Scientist: The target is the RNase NYN domain of MJ1085, an uncharacterized Methanocaldococcus jannaschii protein: RRIVIIDAISVLNNMHNLSPNSIENLIKKIKNAGFKNIITVMDTVTYYKIKGKDICRFLANECNIKVSKSKDEAYKLIIEYIKNFGALVISNASFKDYIIKDSKLFYKDIKEYIIPFIVENGE

The starting minibinder is: MAKIKEVDESKLSPSARKALRAFVKKHSSSGNRLALFLVKKGGKLHVYLYFKNGKIFSLDPKSN

Structure prediction before any mutation:
């Protein structure tokens, strides 16, 4: 069963103009598409921005939350999920600084698992 | 209704289609296989999967 990782650092920073309901709707739609194993990864700074809010409670109830000490550790954890489990990652991060530099083929392989996103306001 | 439904690019608004094409052009050499397009319209979030082969799928919220 495929793991889907949501890079909450990237997603929350890029969706700040969207209501909290938009993120909940995204997760519901991902689940309805058959991706039931969702892990939301963030750093401590991002976690404290949402702590005590409805979105944090939603994430805790509907997926796994992984809070890393720093952004660097969060992105290293995401790389390990890709390497070890073939996880798909919703993120606009490049991950360039977190990949072994002597393996050009490895960096290309990582990008196949990364799903960039854009947000368009059609109002 | 089905969990994933293929849609034609014409179903996107002109501005969303322009943004999609610019995004695809930017990422065409990158190695990413698919992208998400999140369109907020009328208080609803529309979520599309764009595949490198040009196919677009809607993650339709219809549960009725």
């Amino acid at each position: 069963r495929r793991i889907v990782i949501i890079d909450a650092i990237s997603v929350l920073n890029n969706m700040h103009n969207l209501s909290p309901n938009s993120i909940e709707n995204l997760i519901k739609k991902i689940k309805n598409a058959g991706f039931k194993n969702i892990i939301t990864v963030m750093d401590t700074v991002t976690y404290y921005k949402i702590k005590g809010k409805d979105i944090c409670r939603f994430l805790a109830n509907e997926c796994n939350i992984k809070v890393s000490k720093s952004k660097d550790e969060a992105y290293k954890l995401i790389i390990e999920y890709i390497k070890n489990f073939g996880a798909l990652v919703i993120s606009n991060a490049s991950f360039k600084d977190y990949i072994i530099k002597d393996s050009k083929l490895f960096y290309k392989d990582i990008k196949e698992y990364i799903i960039p996103f854009i947000v368009e306001n059609g109002e | 209704m089905a969990k994933i439904k293929e849609v034609d690019e014409s179903k996107l608004s002109p501005s969303a289609r322009k943004a999609l094409r610019a995004f695809v052009k930017k990422h065409s050499s990158s190695g990413n296989r698919l992208a998400l397009f999140l369109v907020k319209k009328g208080g609803k979030l529309h979520v599309y999967l764009y595949f490198k082969n040009g196919k677009i799928f809607s993650l339709d919220p219809k549960s009725n």

Colleague: All structures and effects here come from computational prediction, not measurement.

Scientist: How does the binder mutant A35R stack up against the start?

Colleague: Roughly level in predicted binding, so it isn't kept. Like alanine, arginine at this first-strand position rests against target P116.

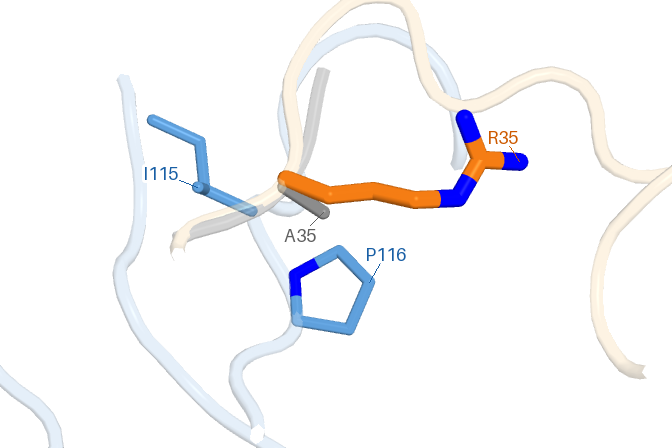
A35R beside target I115 and P116, with the old side chain gray, the new orange and target residues blue. Throughout, dashed lines are the polar contacts of just the one model drawn; the text follows the consensus of the predictions, so the two can differ.

Scientist: How would you categorise G31K+N32L+V39H?

Colleague: Affinity-reducing, by prediction. In the binder's loop, K31 meets target K111, while L32 loses asparagine's hydrogen bonds to the backbone of target K111 and I114. On the strand, H39 leans on target E120. The lost bonds may matter, but no mutation is isolated.

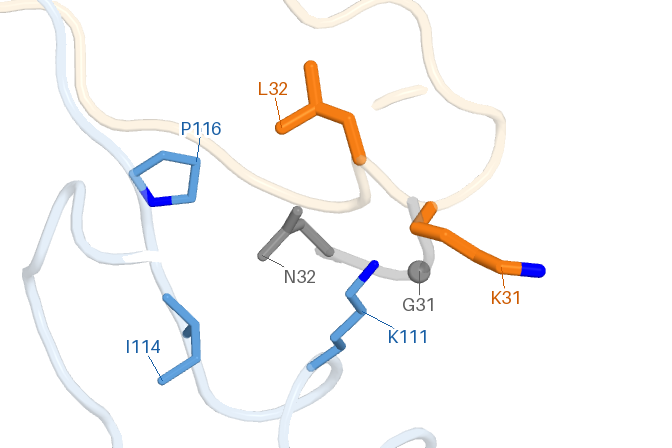
N32L and G31K near target K111, I114 and P116.

Scientist: If we make F37M, do we lose affinity?

Colleague: No, predicted affinity holds. Either side chain on this strand touches target I118, suggesting the ring is dispensable. The starting design stays.

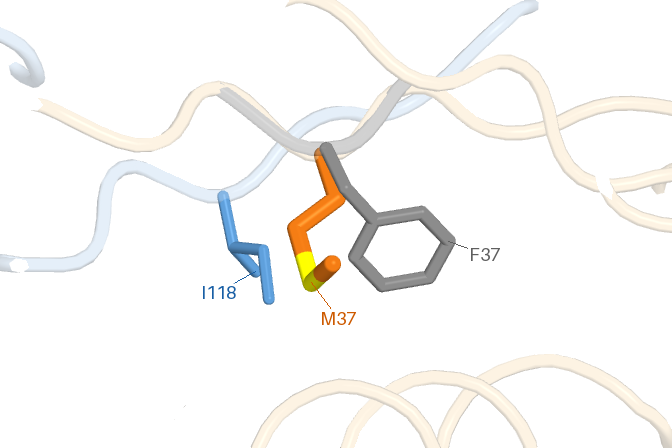
F37M beside target I118.

Scientist: How does K3I fare?

Colleague: About equally in modelled binding, so lysine stays. This loop position lies against target N32 and A33 with or without its charge.

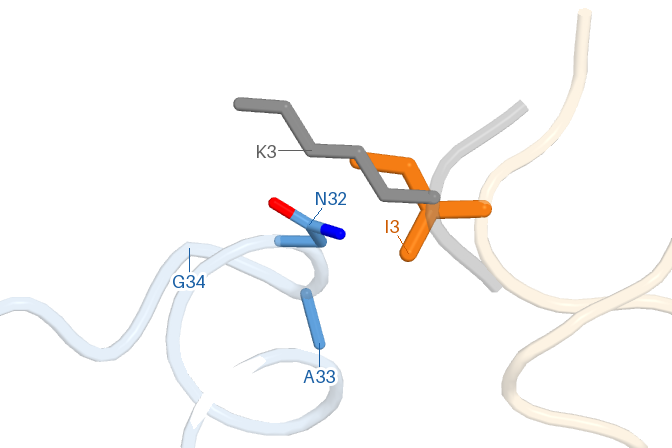
K3I near target N32, A33 and G34.

Scientist: What is the effect of L38I?

Colleague: Favourable: predicted binding improves, making this the best design so far. The residue keeps its backbone pairing with target I118 and E120 and its contacts with L26 and V119, but trades target M15 for F117. Isoleucine branches near the backbone, which may suit this strand.

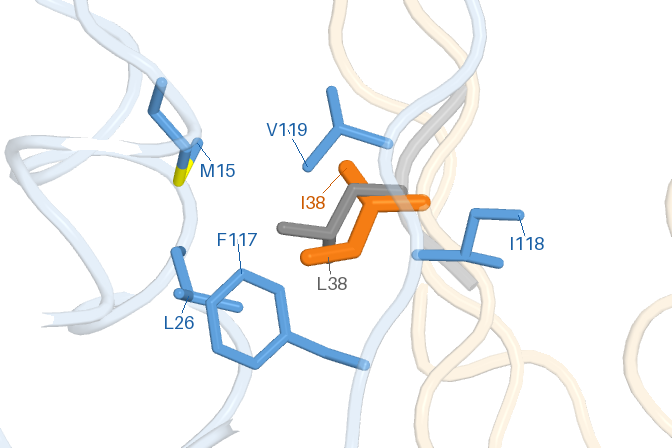
L38I among target M15, L26, F117, I118 and V119.

Scientist: How does adding V39T compare with that?

Colleague: Roughly level in predicted binding, and it is set aside. Valine only grazes target E120 and G122, whereas threonine hydrogen-bonds to their backbone. Those bonds may merely replace ones to water.

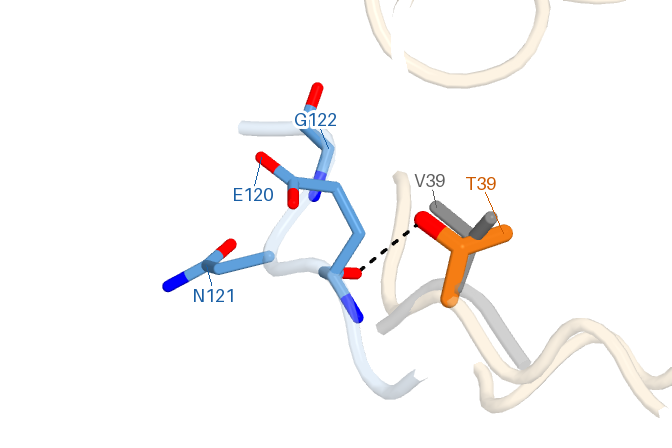
V39T beside target E120, N121 and G122.

Scientist: How would you classify A35R, now with I38 present?

Colleague: Affinity-reducing, the prediction says. Position 35 still touches target P116, but binder I38 loses target F117. A mutation tolerated in one design can apparently be costly in another.

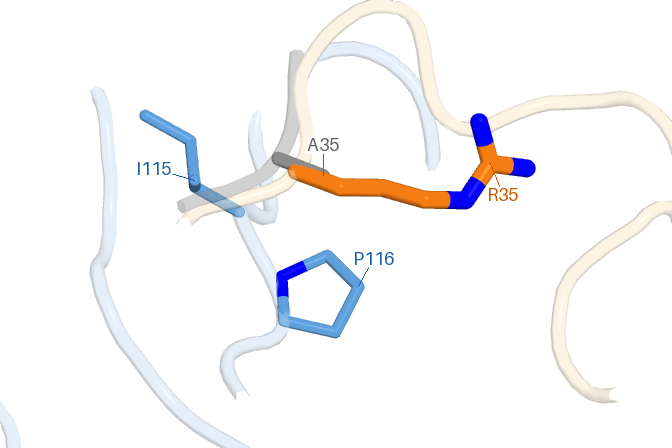
A35R near target I115 and P116.

Scientist: Does A2N+N32R+F37L cost affinity?

Colleague: No, computed affinity holds, though nothing is carried forward. Binder position 2 loses a faint contact, and L37 only brushes target I118, where phenylalanine met both I118 and E120. R32 keeps target P116 but lacks asparagine's hydrogen bonds. The contacts don't explain why these losses are tolerated.

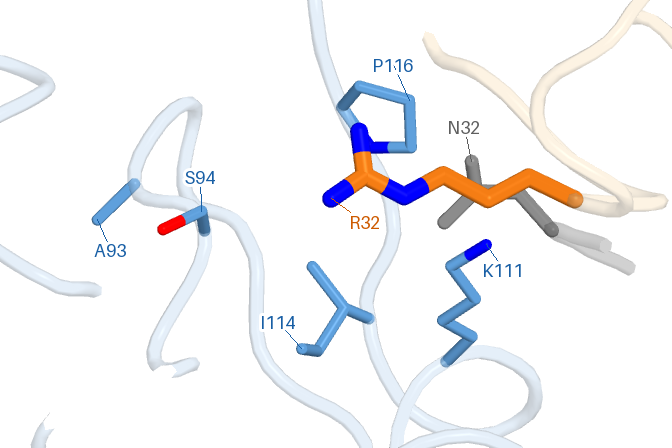
N32R near target K111, I114 and P116.

Scientist: How does H27I+G31K+V47Q fare?

Colleague: Far worse in predicted binding. Binder H27, on the helix, had touched target P116, and V47, on the second strand, target L26 and K29. None of the new residues holds a steady contact, and binder N32 loses its hydrogen bonds. Polar glutamine may suit that greasy patch poorly, but the mutations can't be separated.

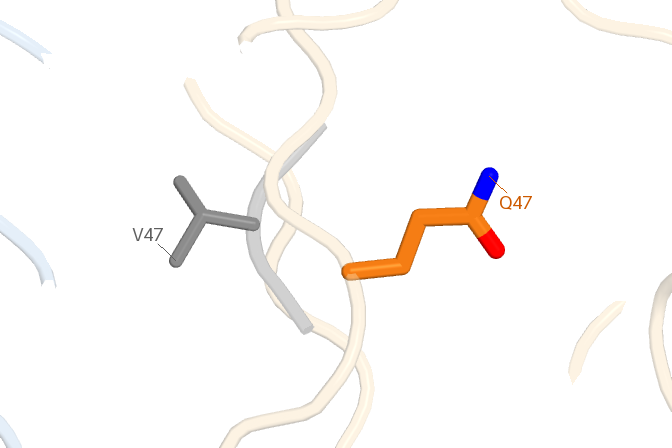
V47Q, with the old binder overlaid on the new pose and no target residue near enough to draw.

Scientist: What does V47W do to binding?

Colleague: Its predicted effect is neutral, so valine stays. Tryptophan keeps target L26 and K29 and adds M15 and N25. However, binder L36 loses target I90 and binder I38 loses target L26, so the bulk may disrupt as much as it adds.

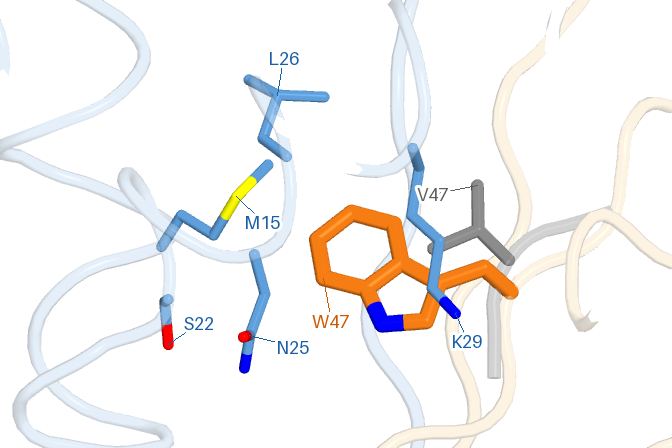
V47W against target M15, S22, N25, L26 and K29.

Scientist: Where does L45I stand against the best design so far?

Colleague: Slightly ahead in predicted binding, so it joins L38I. Leucine here on the second strand reaches only target S22, while isoleucine also meets N25 and L26, perhaps fitting that helix a little more closely.

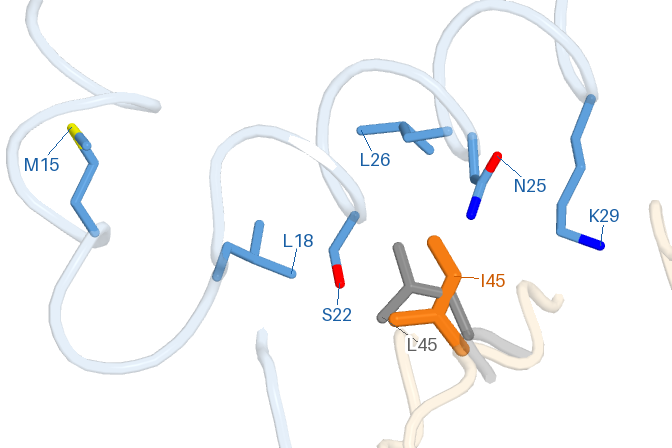
L45I facing target S22, N25 and L26.

Scientist: Which category does N32E fall into?

Colleague: Strongly affinity-reducing, by prediction. The bonds to the backbone of target K111 and I114 vanish, along with the P116 contact, and glutamate just skims target E112. Unlike asparagine, its side chain cannot donate hydrogen bonds, and E112 may repel it.

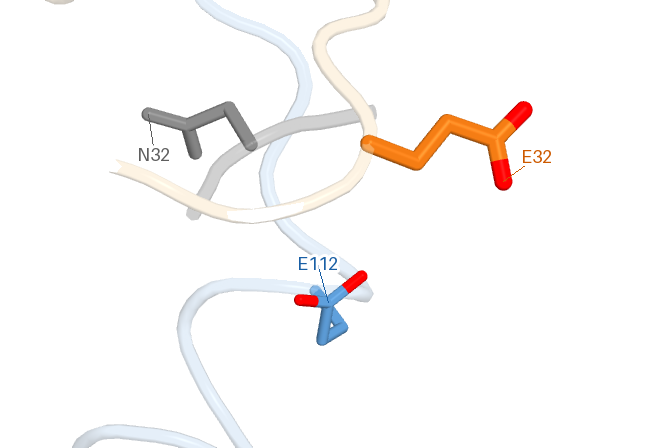
N32E near target E112, with the old binder overlaid on the new pose.

Scientist: If we revert with I38L, do we lose affinity?

Colleague: Yes, predicted affinity falls. Backbone pairing survives, but position 38 loses target L18, which isoleucine reaches in this design, and binder I45 loses target N25 and L26. Isoleucine stays, and seems to help its neighbours fit.

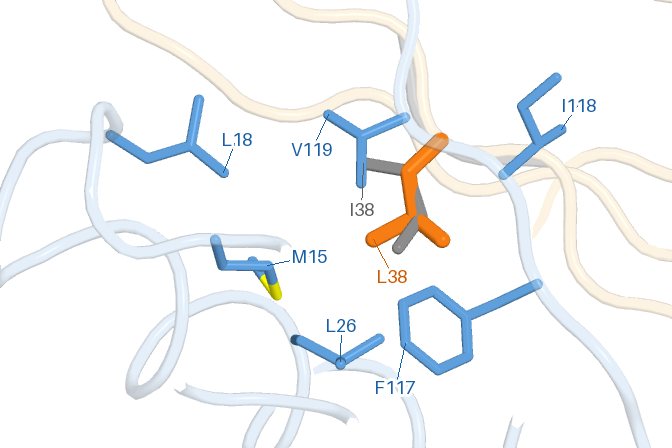
I38L among target L18, L26, F117 and V119.

Scientist: How does F23I fare?

Colleague: Better in modelled binding, and it is carried forward. The smaller helix residue gives up target P116 but keeps F117 and I118, while binder K18 gains a salt bridge to target E120. Removing the ring may let the helix settle differently.

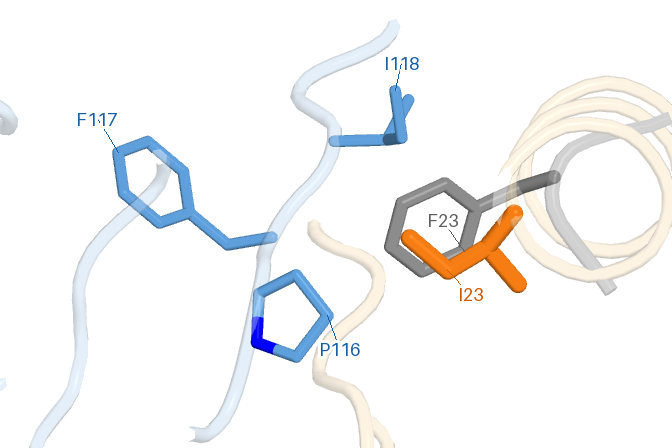
F23I beside target P116, F117 and I118.

Scientist: How would you characterise N32K?

Colleague: Slightly unfavourable for predicted binding. Lysine lies against target K111, I114 and P116, which may partly make up for losing asparagine's hydrogen bonds.

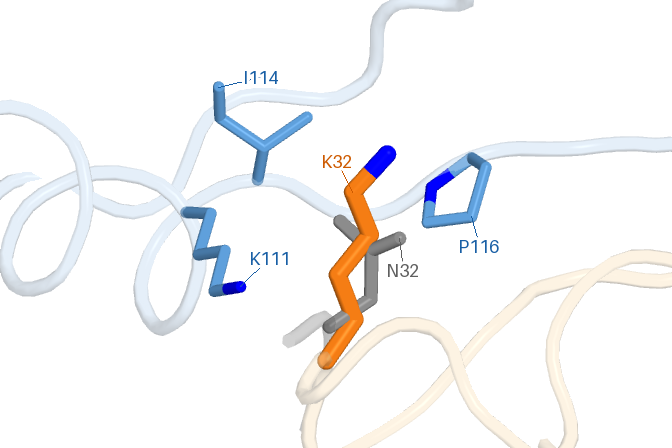
N32K beside target K111, I114 and P116.

Scientist: How does L34Q stack up?

Colleague: Far behind the best design so far in predicted binding. Both residues touch target I115 from the first strand, but glutamine puts a polar amide against a hydrocarbon side chain, probably a poor match. Binder K18 also loses its salt bridge, and binder I23 loses target F117.

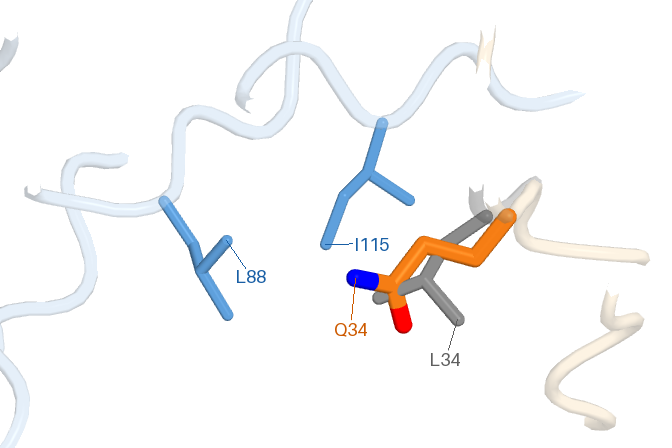
L34Q near target L88 and I115.

Scientist: How would you categorise H27M+F37M+I45L?

Colleague: Affinity-enhancing, by prediction, so all three are kept. M27 gives up histidine's contact with target P116, M37 still only grazes target I118, and L45 retains target S22, N25 and L26. Elsewhere, binder A22, K26 and I38 gain target I118, P116 and M15, respectively. The benefit may be indirect, and no single mutation can take the credit.

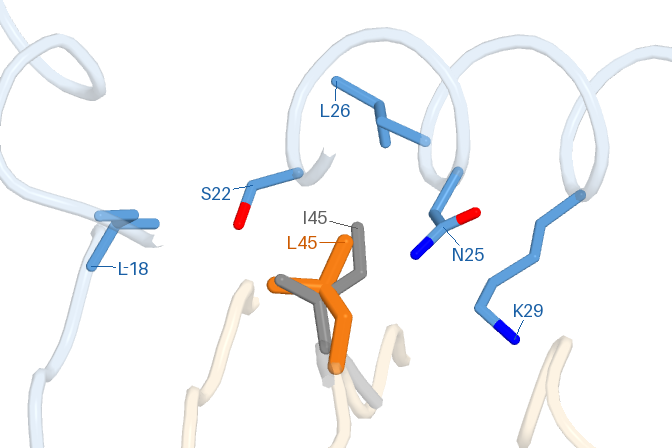
I45L facing target S22, N25 and L26.

Scientist: Which design is best overall?

Colleague: F23I+H27M+F37M+L38I, with position 45 back to leucine. It is predicted to bind far better than the start, with a confidently modelled interface: MAKIKEVDESKLSPSARKALRAIVKKMSSSGNRLALMIVKKGGKLHVYLYFKNGKIFSLDPKSN

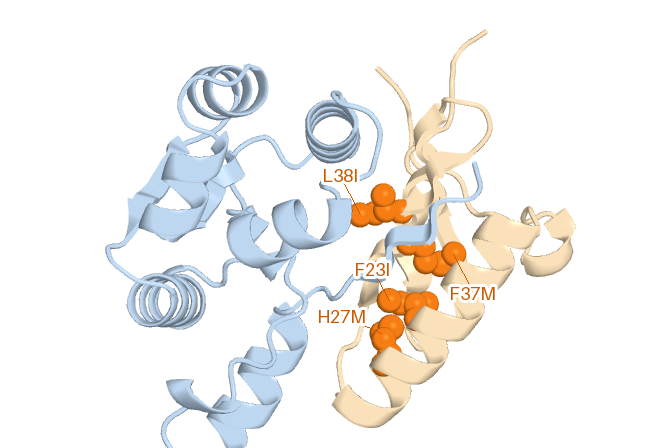
The final complex, with the target pale blue, the binder pale orange and side chains differing from the start as orange spheres.

Scientist: So what does this target want from a binder?

Colleague: The predictions favour a strand whose L36, I38 and K40 pair with the target backbone from P116 to G122. Hydrophobic side chains support it: leucine at 34 against target I115, isoleucine rather than leucine at 38, and leucine or isoleucine at 45 with valine at 47 against the target helix. On the binder's helix, they prefer isoleucine to phenylalanine at 23, with K18 reaching target E120. At loop position 32 they favour asparagine, which bonds to the target backbone, although arginine is tolerated in one combination.

They argue against glutamate at binder position 32, glutamine at 34 and possibly 47, and arginine at 35 alongside I38. Extra contacts alone, as with threonine at 39 or tryptophan at 47, bring no predicted gain.